User: The target is an outer membrane beta-barrel protein from Gilvimarinus: MNAKSLLISAIFLAPVLASAQEAQPQKHFSLGLASYATAVGYSDNGRDDTEGFGGPALIAIGAINDHVAFRLTYAAQENTDDSGHNIDALEGAMLLGTGLATQGFRAYGALGLFDETHEYTAYRRTAEQDYSGYTLGGGLGYNWRFVTLDVWLNLRDASDYEDNYYTRRPDDVVAMSGGLGLFARF

The starting minibinder is: SMERFIVNRIILPLYFIKGILVQARNLARELLGDEDLANFLQDQIDIVEEDIRENKAEQERLRKEEEAQQ

In silico complex, binder last:
């Protein structure tokens, strides 16, 4: 049994076990699908440029309690103007806030890490670059009995965007990512 | 320069919104099979793309005006 099969099996088993543990209306695990986007703004000596990416994300959230949770995100994104430029990202974050495990409004800040691979395909060539860094952001949402709707936004550490693309020396780079997700609660 | 600052602050979020809408449209069409929802989302994408074009044109106009004043 490979790691993906173990993860899939654990995903199905965990909601049942969590439900059996709770005597209160707290739910500690959620799994969701999201529309995920990244936007990167470059400033280079009075000229500005922007790139946008979008794609699906699969997200798992484990809430320790109503105030602390961990989020794991896998996102596969494509440049909205250049289908030859794709991103596969893995992100982990700690969520600090309120409403993370109980029905009602949720609001939180997030501090995390990302590791992503940019793939560039032009003509007959494919090049890959790996970016990593910190994320800082937050989100708002609402927890129904079995479903969460959540929206979040993170600033991304833009140092690898600044160092590794063809402009090697832009004056400033700002990167943001986030999404809109629908989660099953367990 | 204040006008350029405001325009610059609008373009980045518009690209972010476009990314969300494009993927949401794809999900509606391909996963849900709901062409009416996908077409509604496409209309929103078209509005955002028009807003991006307008703000980029204004950004360039302001840059040229600043250069001409030097």
């Amino acid at each position: 049994m490979n790691a993906k099969s173990l993860l899939i099996s654990a995903i199905f088993l965990a909601p049942v076990l969590a439900s059996a543990q709770e005597a209160q209306p707290q739910k500690h695990f959620s799994l969701g699908l999201a529309s995920y986007a990244t936007a990167v703004g470059y400033s280079d000596n009075g000229r500005d440029d922007t790139e946008g990416f979008g794609g699906p994300a699969l997200i798992a959230i484990g809430a320790i309690n109503d105030h602390v949770a961990f989020r794991l995100t896998y996102a596969a994104q494509e440049n909205t103007d250049d289908s030859g430029h794709n991103i596969d990202a893995l992100e982990g974050a700690m969520l600090l806030g309120t409403g993370l495990a109980t029905q009602g409004f949720r609001a939180y800040g997030a501090l995390g890490l990302f590791d992503e691979t940019h793939e560039y395909t032009a003509y007959r060539r494919t090049a890959e670059q790996d970016y990593s860094g910190y994320t800082l952001g937050g989100g708002l949402g609402y927890n129904w009995r079995f479903v969460t709707l959540d929206v979040w936004l993170n600033l991304r550490d833009a140092s690898d965007y600044e160092d590794n693309y063809y402009t090697r020396r832009p004056d400033d780079v700002v990167a943001m990512s986030g999404g809109l997700g629908l989660f099953a609660r367990f | 320069s204040m006008e350029r600052f405001i325009v610059n602050r609008i373009i980045l979020p518009l690209y972010f919104i476009k990314g969300i809408l494009v993927q949401a449209r794809n999900l509606a069409r391909e996963l849900l099979g709901d062409e009416d929802l996908a077409n509604f989302l496409q209309d929103q994408i078209d509005i955002v793309e028009e807003d991006i074009r307008e703000n980029k044109a204004e950004q360039e106009r302001l840059r040229k005006e600043e250069e001409a004043q030097q």

Where is the site?

Model: Mostly on the target's strands, where small residues such as S35, A37, G54 and G55 lie alongside hydrophobic L153, V174 and M176. Polar groups include D48 and the loop residues T80 and D81. All structures and binding effects here are predictions, not measurements. The starting binder has no reliable pose.

User: Each candidate carries one swap in the incumbent, the best binder so far. Is R63L, in helix 2, predicted to help or hinder binding?

Model: Neither, really. Leucine removes a positive charge, but with neither version placed reliably, there are no contacts to interpret.

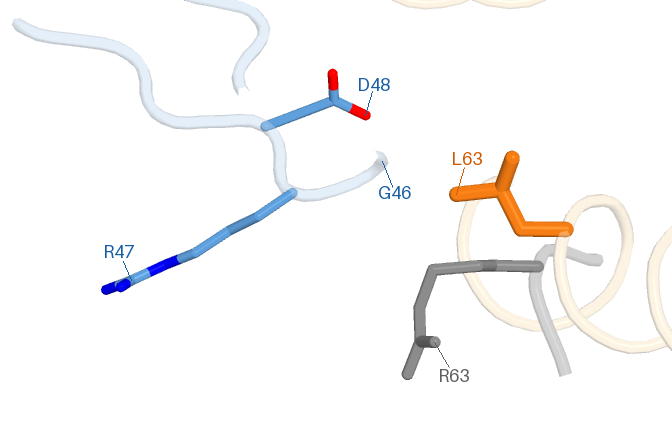
R63L near target G46, R47 and D48, with the old side chain gray, the new one orange and target residues blue. Only one of the repeated predictions is pictured each time, with dashes for its possible hydrogen bonds; the discussion ignores those that don't recur across predictions.

User: Which is predicted to bind more tightly, L12F in helix 1 or the incumbent?

Model: The incumbent. Phenylalanine is bulkier than leucine, though without a settled pose the cause is unclear.

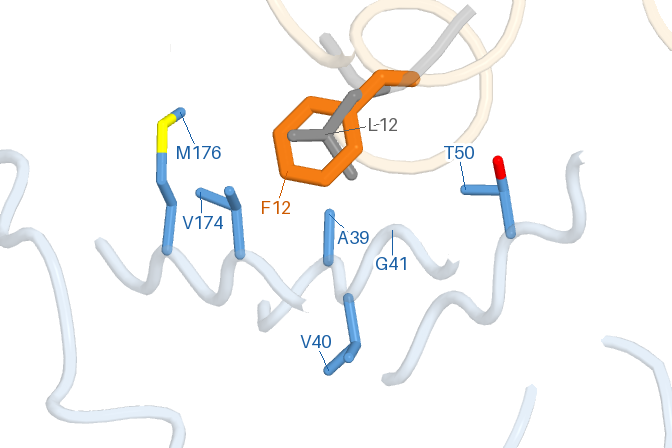
L12F near target A39, V40, V174 and M176.

User: Which way does predicted binding move with E60R, in helix 2?

Model: Neither way. The charge reverses, and the binder's placement remains uncertain.

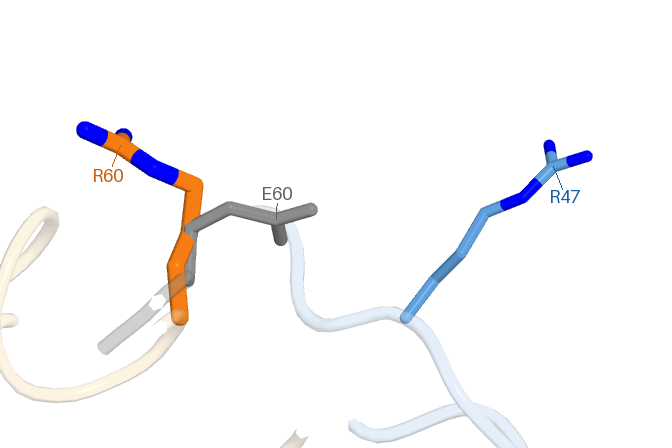
E60R near target R47.

User: What is the verdict on A24Y, in helix 1?

Model: A predicted hindrance. A large ring replaces a methyl group, but there is no dependable interface to explain the loss.

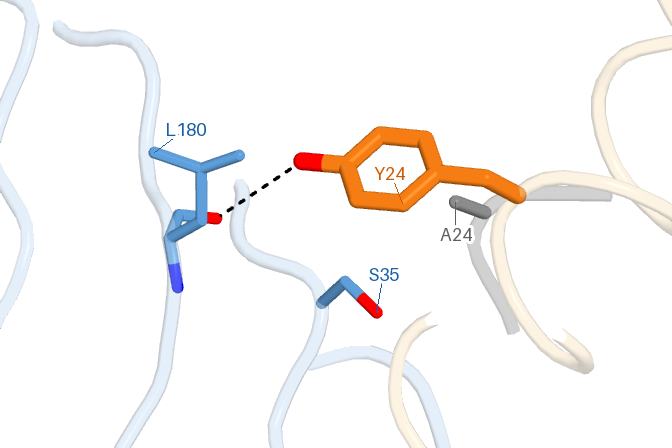
A24Y near target S35 and L180.

User: How does L31A, also in helix 1, compare with the incumbent?

Model: They look equivalent in predicted binding. Trimming this leucine leaves the pose unresolved.

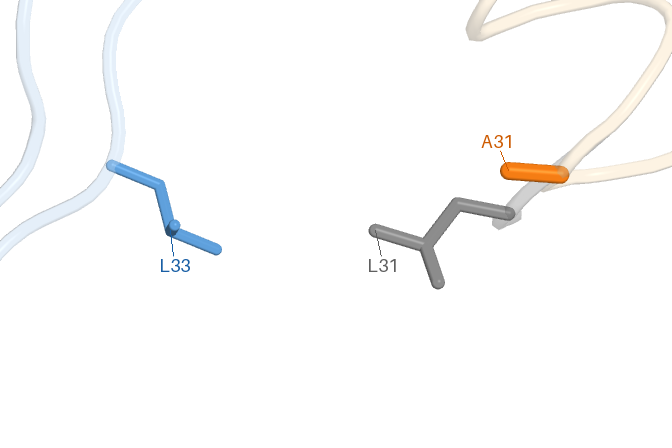
L31A near target L33.

User: Does L12N shift binding up or down?

Model: Down, in the prediction. Both an aromatic and a polar replacement fare worse than leucine, hinting that its shape and hydrophobicity matter, though no trustworthy contacts show why.

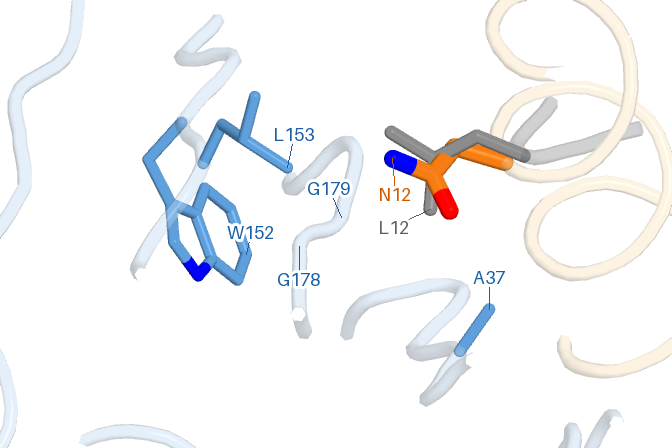
L12N near target A37, L153 and G178, with the old binder laid onto the new pose.

User: Is Q23A, in helix 1, a help or a hindrance?

Model: A large predicted help, and this candidate replaces the starting design as incumbent. A credible pose appears, with binder A23 against target S35, G54 and G55. Glycines have no side chains, so this patch is probably flat, and a methyl group may let the helix lie closer than glutamine does.

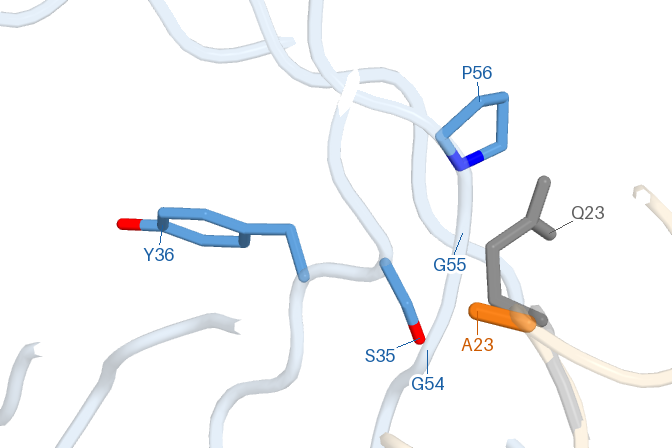
Q23A near target S35, G54 and G55, with the old binder laid onto the new pose.

User: Between F5M, in helix 1, and the new incumbent, which should bind more tightly?

Model: Neither; the predictions are about level. Neither phenylalanine nor methionine keeps steady contact with the target here. The incumbent stays.

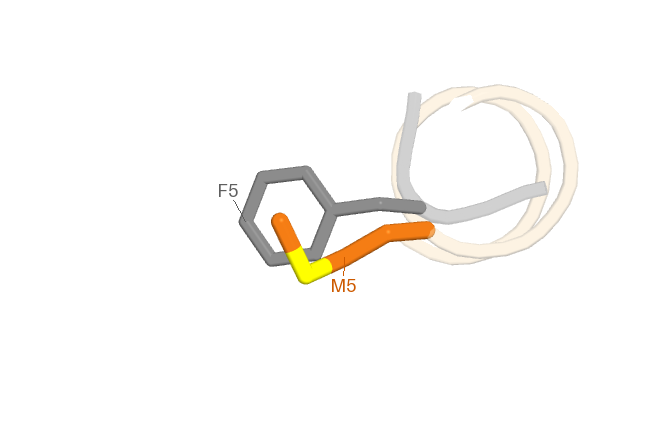
F5M, with no target residue close enough to draw.

User: In which direction does P13I, in helix 1, move binding?

Model: Upward in the prediction, so the incumbent now carries Q23A+P13I. Neither residue at position 13 touches the target consistently, but binder R4 gains a salt bridge with target D48. Proline lacks the backbone NH that helices use for hydrogen bonding, so replacing it may regularize the helix and reposition its N-terminal end.

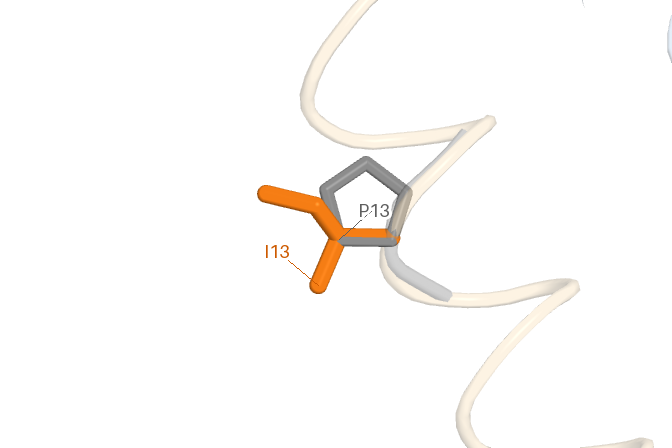
P13I, with no target residue close enough to draw.

User: Would G19M, in helix 1, help or hinder?

Model: It hinders predicted binding. Binder G19 only grazes target S35, Y36, A37, F53, G54 and T80, whereas methionine presses against G52, F53, G54 and T80. Binder Y15 trades its packing on target G52 for T80. Binder K18 gains a hydrogen bond to T80 but loses its packing there and its salt bridge to target D81. The added bulk seems to displace useful neighbours.

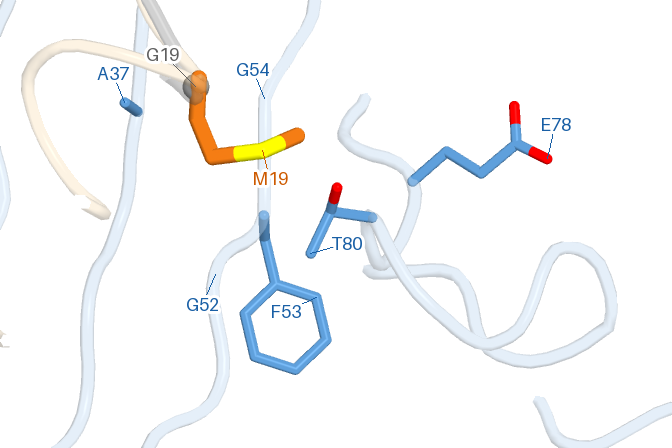
G19M near target G52, F53, G54 and T80.

User: Set F16V, in helix 1, against the incumbent. Which binds better?

Model: The incumbent is predicted to. Binder F16 spans target A37, L153, M176, S177 and G178, while valine reaches only M176. Binder I20 picks up target G178 but loses its backbone hydrogen bond to S35, and binder N8 and K18 stop packing against target D48 and T80, respectively. Valine is probably too small to cover this broad patch.

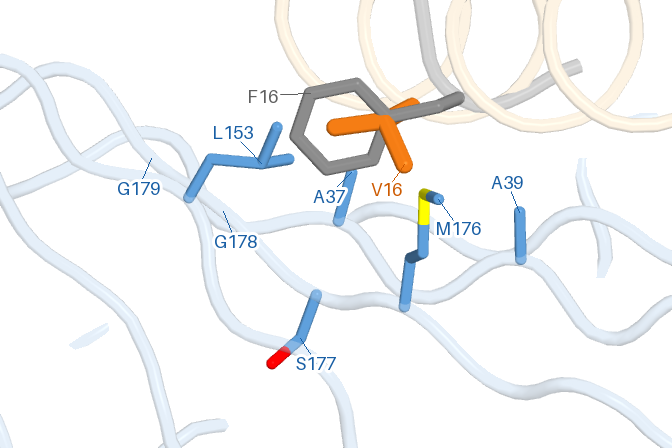
F16V near target A37, L153, M176 and G178.

User: And which way does binding go with F16W?

Model: There is no clear predicted change. Tryptophan retains packing against target A37, L153, M176 and G178, and hydrogen-bonds to the backbone of A37 and G178. Binder N8 also gains a hydrogen bond to target S43, and binder Y15 meets target E51. The extra contacts bring no evident benefit, suggesting that aromatic coverage is what counts. F16 stays.

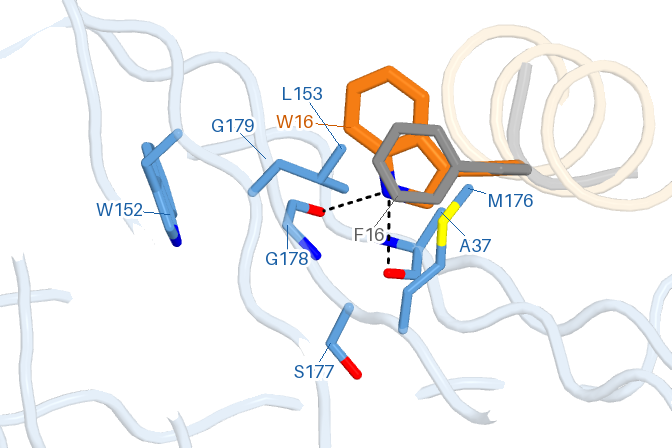
F16W near target A37, L153, M176 and G178.

User: What is your verdict on A23Q, which restores the original residue?

Model: A hindrance to predicted binding. Glutamine keeps target S35 and G55 but exchanges G54 for P56, and binder V22 loses contact with target T80. The longer side chain plausibly holds the helix off the strands, even with I13 in the binder.

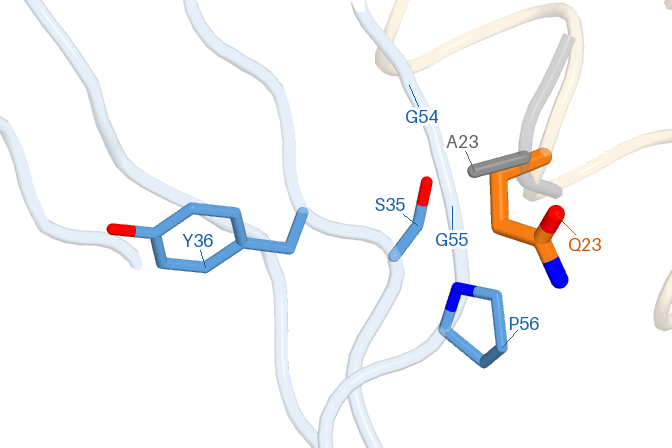
A23Q near target S35, G54, G55 and P56.

User: Which comes out tighter, L27M in helix 1 or the incumbent?

Model: They are predicted to be much alike. Leucine skims target L33, A34, S35 and P56, and methionine settles against all four. Fuller contact at this edge apparently adds little, so L27 stays.

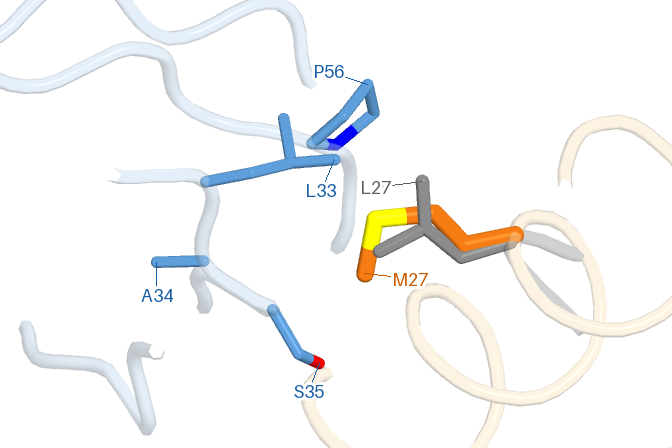
L27M near target L33, A34, S35 and P56.

User: Does L12P raise or lower binding?

Model: It lowers predicted binding. Binder L12 rests on target A39, V40, V174 and M176, while proline touches only T50. Binder I13 and L27 gain packing on target M176 and S35, respectively, but binder N8 loses its packing on target D48. Proline abandons a hydrophobic patch and may bend the helix. Together with L12F and L12N, this suggests the patch suits a mid-sized aliphatic side chain.

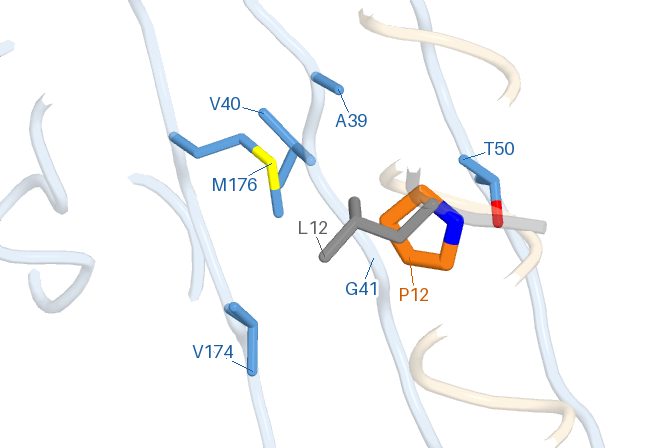
L12P near target A39, V40, T50, V174 and M176.

User: Is G19Q helpful, harmful or neither?

Model: Very harmful to predicted binding. Glutamine contacts target G52, F53 and T80 and hydrogen-bonds to T80, but binder Y15, K18 and A23 lose their packing on target G52, T80 and G54, respectively. As with methionine, there seems to be too little room for a long side chain.

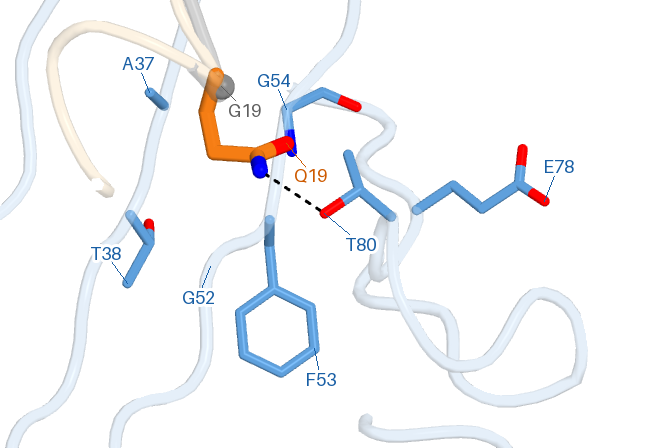
G19Q near target G52, F53, G54 and T80.

User: How does A23K measure up against the incumbent?

Model: The incumbent is predicted to bind far more tightly. Lysine touches target G55 and P56, giving up alanine's contacts with S35 and G54, and binder V22 comes away from target T80. Like glutamine it is probably too long, and its charge finds no partner.

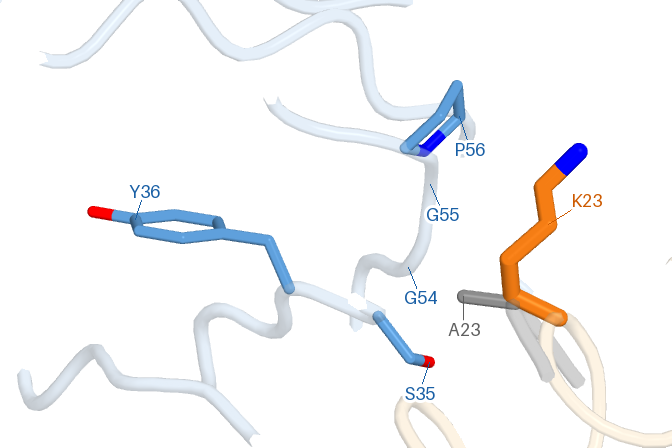
A23K near target S35, G54, G55 and P56.

User: Which design is best overall, and what does this target want?

Model: The best is Q23A+P13I, predicted to bind far better than the start, with a confident interface: SMERFIVNRIILILYFIKGILVAARNLARELLGDEDLANFLQDQIDIVEEDIRENKAEQERLRKEEEAQQ

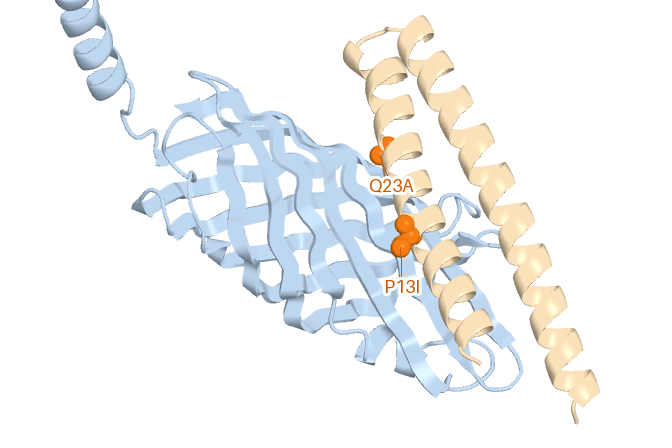
The whole final complex, with the target pale blue, the binder pale orange and side chains that differ from the start as orange spheres.

The predictions favor one helix lying close along the barrel's strands. Its core needs a hydrophobic side chain like leucine at position 12, against target A39, V40, V174 and M176, and a large aromatic at 16, over target A37, L153, M176 and G178. Beside these, they favor very small residues, G19 and A23, facing the glycine-rich stretch around target G54.

Other modelled contacts surround this core, although their individual worth is not isolated. Binder I20 and A24 make backbone hydrogen bonds with target S35, and binder I11 and V22 rest on target T50 and T80, respectively. Binder R4, N8 and Q59 engage target D48, while binder Y15 and K18 engage target D81.

The predictions argue against proline at binder positions 12 or 13, a small side chain at 16, and long ones at 19 or 23. Here, added contacts appear to matter less than letting the helix sit close.